Redesigning a minibinder against major sperm protein

The target was major sperm protein from Strongyloidea: MAEPSKPTQPTEEKSEKITPEKALSVDPDCAYFNVTGGKSDHMLVNLGEGRLAVKIRCSNNNLYRVSPSAMFIEAGQCQNLVVIRSAGPARSDKLILQFLQCDKDVEDCKEFFKQADKNGLKPETLRITLRMVGDKGYRVIPSREVTDDAIS

The starting design was a 64-residue minibinder: QLELPKDFKNFEEFYAYFKQYAPELKAEYKKQGLSDKEAEKKVNSIKAKNYVPYRERRKALARQ

The site lay mostly on the target's strands, with hydrophobic Met43, Val45 and Cys78 flanked by polar Ser25, Asp27 and Gln77. The binder faced it with positions 11, 14 and 15 of helix 1 and a stretch of helix 2 from position 41 to 59. All structures and binding effects here came from computational prediction, not from experiments. Each step made several swaps in the incumbent, the best design so far, and only swaps that produced a new incumbent were carried forward.

1. The first swaps were F11I, K47Q and A48V. Phe11 had rested on target Asp27, Pro28 and Met43, Lys47 on target Met43 and Cys78, and Ala48 on target Gln77. The set was predicted to be beneficial and became the incumbent. Val48 spread across target Val45, Gly76, Gln77 and Cys78, while Ile11 and Gln47 gave up Met43. Binder Tyr15 gained hydrogen bonds to the target backbone, and Tyr51 lost its bond to target Ser25. Valine's branched side chain plausibly filled space that alanine had left empty, although no swap was tested alone.

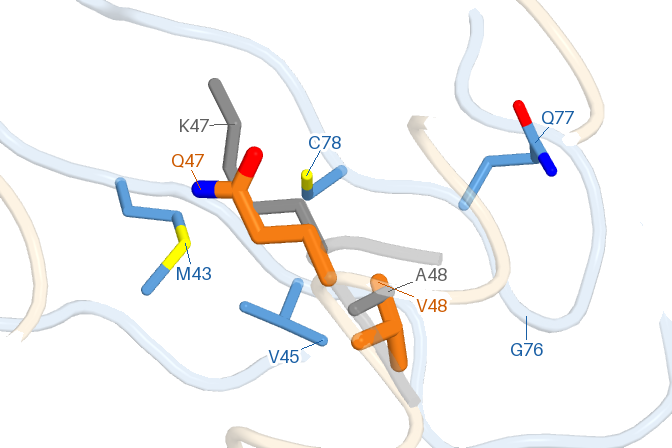
A48V and K47Q beside target Met43, Val45, Gln77 and Cys78, with old side chains gray, new ones orange and target residues blue. Each close-up shows one of several predicted models, with close polar atoms joined by dashes; only those that persist from model to model count as bonds in the text.

2. Next came I11M, R55L and K59E. Ile11 had touched target Asp27 and Pro28, Arg55 had hydrogen-bonded to target Ser25 and leaned on target Leu47, and Lys59 had lacked a consistent partner. The variant scored below the incumbent. Met11 missed target Pro28, and Leu55 only grazed its neighbors. Leucine's side chain cannot hydrogen-bond, and these losses may have outweighed new bonds from binder Ser45 and Tyr51.

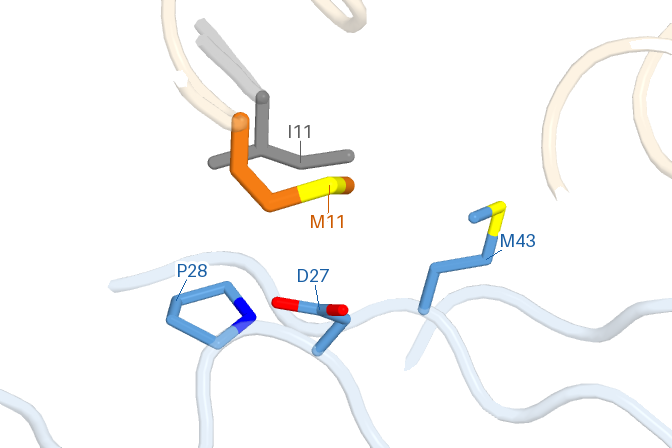
I11M near target Asp27, Pro28 and Met43.

3. N44M, Q47Y and R58H all fell in helix 2. Asn44 had contacted target Gln77 and Cys78, bonding to the latter's backbone; Gln47 had also touched Cys78, and Arg58 had made no lasting contact. This combination was computed to be strongly unfavorable. Met44 and Tyr47 both reached target Met43 and Cys78, but the hydrogen bonds from Asn44 and Tyr15 to the target backbone disappeared. Added hydrophobic contact apparently could not replace them.

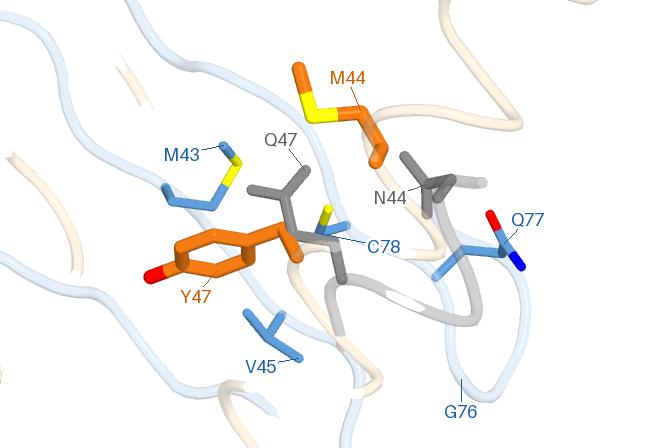
N44M and Q47Y with target Met43, Val45, Gln77 and Cys78.

4. This step combined V48A, Y54H and R55K. Val48 had covered the target patch of Val45 and Gly76 to Cys78, Tyr54 had brushed target Asp27, and Arg55 had engaged target Ser25 and Leu47. The swaps were expected to reduce affinity sharply. No reliable binding arrangement emerged, so lost packing at position 48 was only a possible cause.

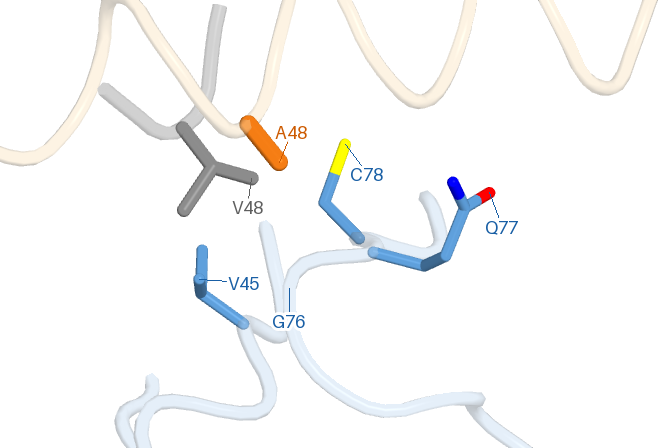
V48A facing target Val45, Gly76, Gln77 and Cys78.

5. Y15Q, R55K and R58M followed. Tyr15 had bonded to the backbone of target Asp27 and Met43, Arg55 had bonded to target Ser25, and Arg58 had been unengaged. The variant scored above the incumbent and replaced it. Gln15 made only glancing contacts, Lys55 kept the Ser25 bond, and Met58 found no partner. The contacts did not explain the gain, but lysine was evidently tolerated as a hydrogen-bond donor at position 55.

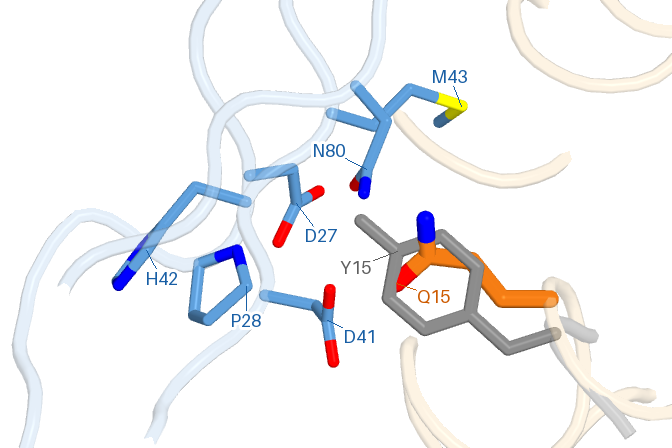
Y15Q among target Asp27, Asp41, Met43 and Asn80.

6. The next set was I11F, K41S and V48A. Ile11 had lain against target Asp27 and Pro28, Lys41 had touched target Gln77 and bonded to it through its own backbone, and Val48 had covered its patch. The trio was predicted to be highly deleterious. Phe11 reached target Met43 and Ser41 added a bond to Gln77, but Ala48 retained only Gln77, and Asn44 lost its bond to target Cys78. A looser seating of helix 2 was a likely reason.

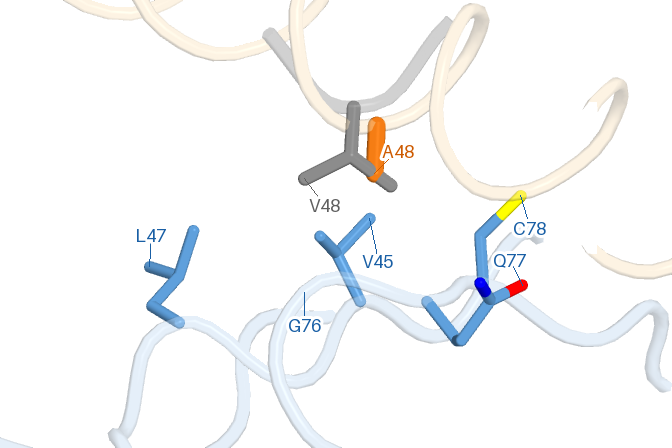
V48A with target Val45, Leu47 and Gly76 to Cys78.

7. I11V, K41L and E56D were tried together. On the target, Ile11 had met Asp27 and Pro28, Lys41 had met Gln77, and Glu56 had met Ile18. The result scored far below the incumbent. Val11 kept both partners and Leu41 kept the backbone bond, but packing from positions 41 and 56 was gone. These modest changes did not readily account for so large a drop.

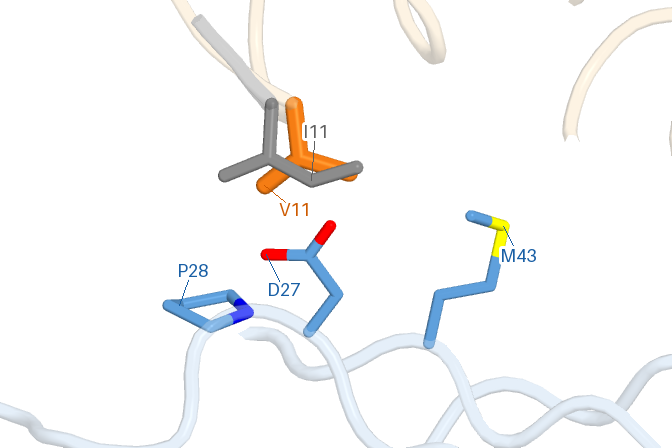
I11V beside target Asp27, Pro28 and Met43.

8. V48L, Y51P and K55M altered one face of helix 2. Val48 had occupied its patch, and Lys55 had bonded to target Ser25. Tyr51 had lain over target Met43 and Val45 while hydrogen-bonding to Ser25 and Asp27. The swaps were predicted to diminish binding severely, and the binder could not be placed with confidence. Proline lacks tyrosine's aromatic ring and hydroxyl and tends to break helices, which made it a natural suspect.

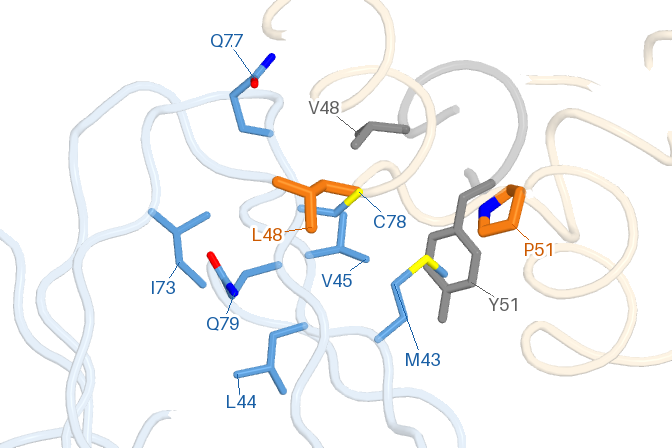
V48L and Y51P overlaid on the incumbent's pose, near target Met43, Val45, Gln77 and Cys78.

9. Then came Q15R, K41T and K49L. Gln15 had skimmed target Asp27, Asp41, Met43 and Asn80, Lys41 had engaged target Gln77, and Lys49 had had no regular partner. The set was expected to enhance affinity and became the incumbent. The binder shifted, with Arg15 lying on target Met43 and hydrogen-bonding to Asn80, while binder Phe14 left Met43. Thr41 preserved the backbone bond, and Leu49 remained unengaged. Arginine's long stem and polar tip may have suited this boundary between hydrophobic and polar surface, though the other swaps could also have contributed.

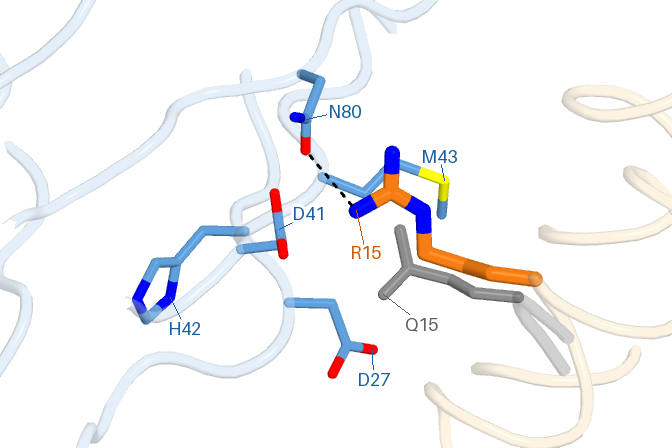
Q15R among target Asp27, Asp41, Met43 and Asn80.

10. This step introduced I11E, R15N and V48Y. Ile11 had contacted target Asp27 and Pro28, Arg15 target Met43 and Asn80, and Val48 its usual patch. The changes were computed to be very unfavorable, with no credible complex. Glutamate may have been repelled by target Asp27, asparagine may have lacked reach, and tyrosine may have been too bulky for valine's place.

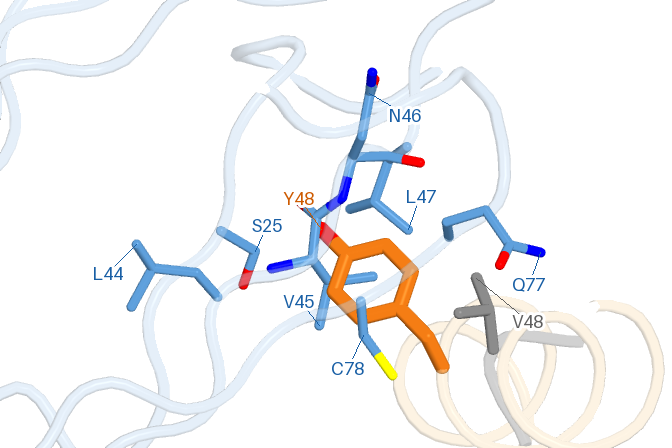
V48Y overlaid on the incumbent's pose, near target Val45, Leu47, Gln77 and Cys78.

11. R15G, V48A and Y51L came next. Arg15 and Tyr51 had shared target Met43, each also making hydrogen bonds, while Val48 and Tyr51 had shared target Val45. A steep reduction in affinity was expected, and the binder's placement was uncertain. Shrinking all three side chains probably uncovered the hydrophobic center of the site while removing the bonds around it.

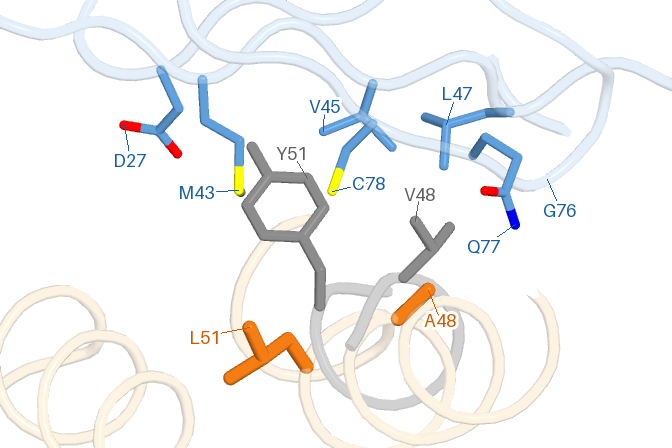
V48A and Y51L overlaid on the incumbent's pose, with target Asp27, Met43, Val45 and Cys78.

12. The swaps here were T41V, Q47T and V52Y. The backbone of Thr41 had bonded to target Gln77, Gln47 had grazed target Met43 and Cys78, and Val52 had grazed target Leu47. The variant scored far below the incumbent and gave no dependable pose. With no contacts to inspect, the cause stayed unclear; crowding by tyrosine and threonine's weak helix preference at 47 were both possibilities.

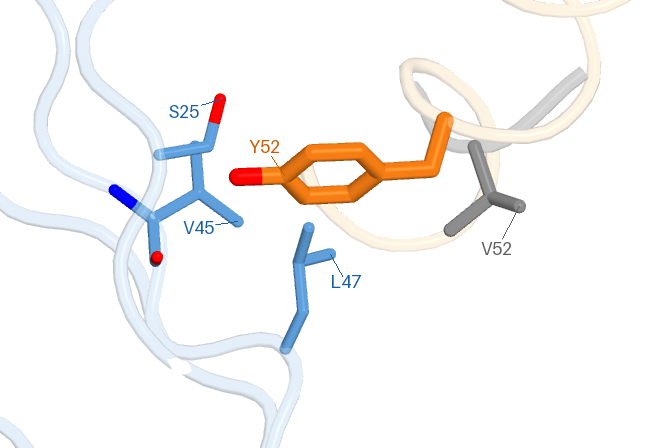
V52Y overlaid on the incumbent's pose, beside target Ser25, Val45 and Leu47.

13. I11F and V48A were joined by N50L. Ile11 had touched target Asp27 and Pro28, Val48 had spanned its patch, and Asn50 had lacked a stable contact. The combination was predicted to be strongly deleterious. In a shifted pose, Phe11 and Gln47 took up target Met43 as Arg15 left it, and Ala48 reached only target Gln77. As in step 6, extra contact with Met43 seemed a poor exchange for valine's coverage.

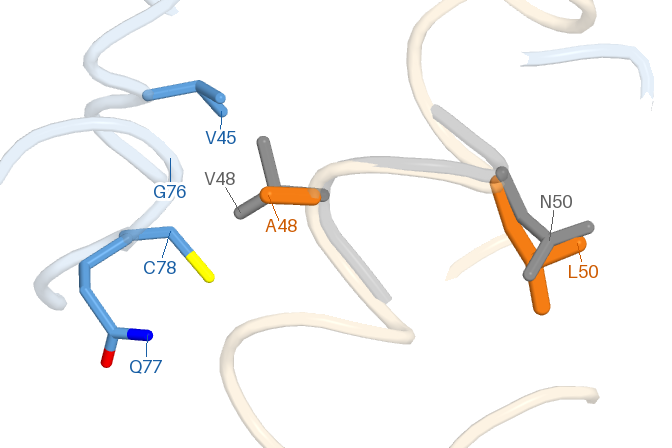
V48A and N50L with target Val45 and Gly76 to Cys78, the old binder overlaid on the new pose.

14. I11S, R15F and Y51L involved both helices. Ile11 had rested on target Asp27 and Pro28, Arg15 had bonded to target Asn80, and Tyr51 to target Ser25 and Asp27. These swaps were predicted to diminish binding greatly, and no trustworthy complex formed. Serine offered little packing surface, and the other new side chains lacked hydrogen-bonding groups, so several losses probably added up.

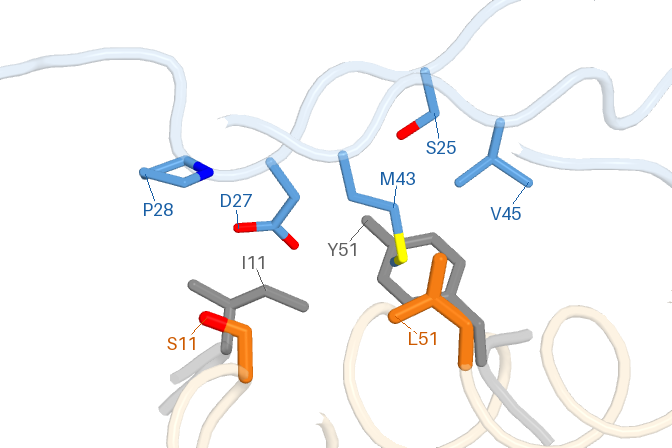
Y51L and I11S overlaid on the incumbent's pose, with target Ser25, Asp27, Pro28, Met43 and Val45.

15. Another step grouped I11F, R15V and Q47H. Ile11 had met target Asp27 and Pro28, Arg15 had engaged target Met43 and Asn80, and Gln47 had lightly touched target Met43 and Cys78. The outcome was computed to be markedly unfavorable. The binder moved, and Phe11 and His47 settled on target Met43, but Val15 held no contact. The short valine presumably could not span the distance that arginine had.

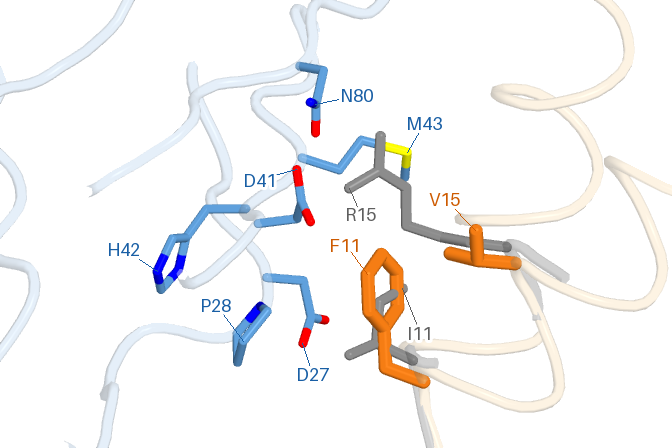
I11F and R15V near target Asp27, Pro28, Met43 and Asn80.

16. E12L, Y51G and Y54R were applied together. Glu12 and Tyr54 had just reached target Pro28 and Asp27, respectively, whereas Tyr51 had engaged target Ser25, Asp27, Met43 and Val45. The set was expected to reduce affinity drastically, and no convincing pose was found. Glycine removed the entire side chain and favors helices poorly, either of which could have mattered.

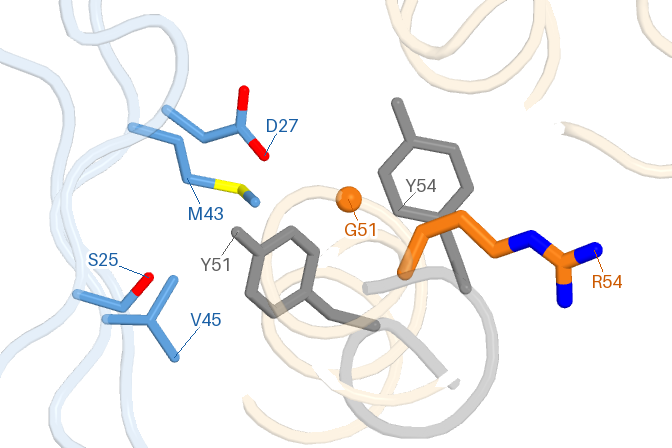
Y51G and Y54R overlaid on the incumbent's pose, with target Ser25, Asp27, Met43 and Val45.

17. I11F was combined with T41S and N44Q. Ile11 had contacted target Asp27 and Pro28, Thr41 had bonded to target Gln77, and Asn44 had touched Gln77 and bonded to the backbone of target Cys78. This design scored below the incumbent. Ser41 and Gln44 kept those bonds in a shifted pose. Phe11 and Phe14 gained target Met43, while Arg15 traded Met43 and Asn80 for the backbone of target Asp41. Phenylalanine at 11 may have competed with arginine for the same surface.

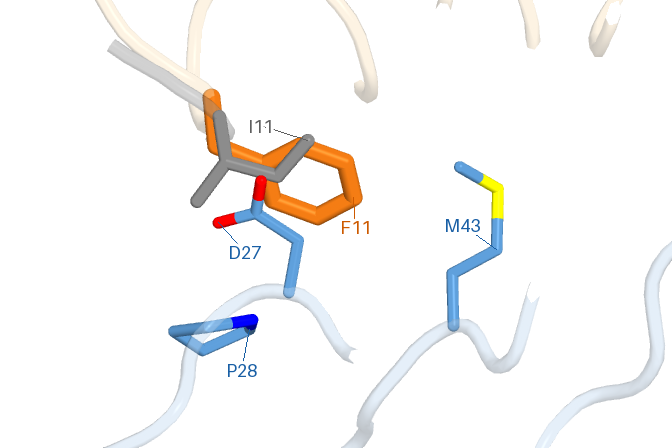
I11F with target Asp27, Pro28 and Met43, the old binder overlaid on the new pose.

18. R15Q, T41S and V48A made up this step. Arg15 had engaged target Met43 and Asn80, Thr41 target Gln77, and Val48 its patch. The swaps were predicted to be deleterious. As the binder shifted, Gln15 kept target Met43 without the Asn80 bond, Ser41 kept the backbone bond, and Ala48 lost target Val45 and Gly76. Tyr51 also lost its bond to target Ser25. Shorter side chains probably cost both packing and polar contact.

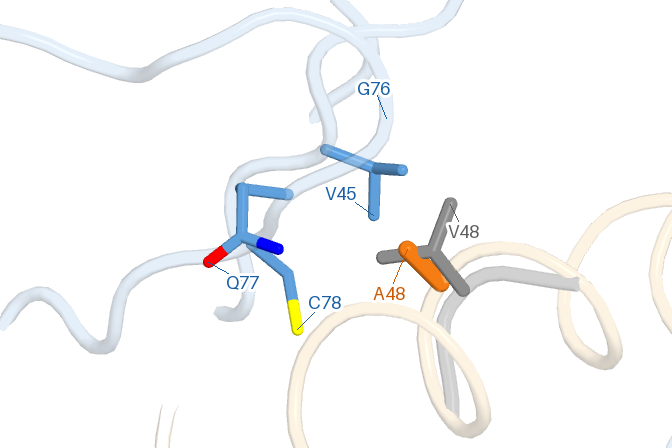
V48A with target Val45 and Gly76 to Cys78, the old binder overlaid on the new pose.

The best design was the incumbent from step 9, which carried F11I, Y15R, K41T, K47Q, A48V, K49L, R55K and R58M and scored far above the start, with a confidently predicted interface: QLELPKDFKNIEEFRAYFKQYAPELKAEYKKQGLSDKEAETKVNSIQVLNYVPYKERMKALARQ

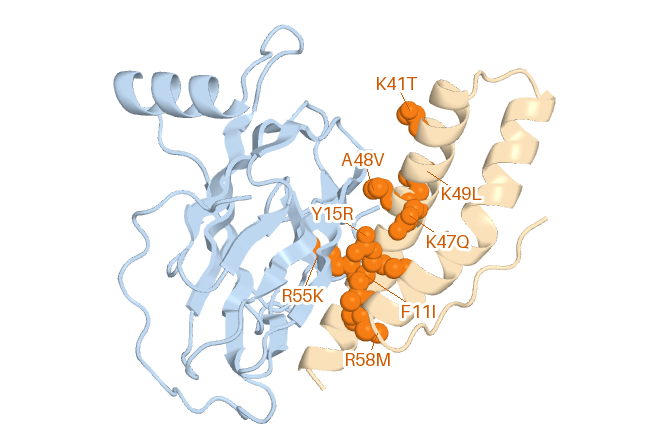
The final complex, with the target pale blue, the binder pale orange and side chains that differ from the start as orange spheres.

Because swaps always came in groups, the preferences at single positions remained inferences. The predictions favored a core of binder Val48 and Tyr51: a compact, branched side chain against target Val45 and Gly76 to Cys78, and an aromatic ring over target Met43 and Val45 with a hydroxyl for Ser25 and Asp27. On helix 1, they favored Ile11 against target Asp27 and Pro28, and a long, polar-tipped Arg15 reaching across target Met43 to Asn80. Hydrogen bonds from helix 2 completed the interface, linking Ser45 and the backbone of Thr41 to target Gln77, the Asn44 amide to the backbone of target Cys78, and a donor such as Lys55 to target Ser25.

The predictions disfavored designs that shrank or enlarged Val48, replaced Ile11, shortened Arg15, or exchanged the hydrogen-bonding side chains at 44 and 55 for hydrophobic ones. Above all, they argued against removing Tyr51, since no variant without it could be confidently placed on the target.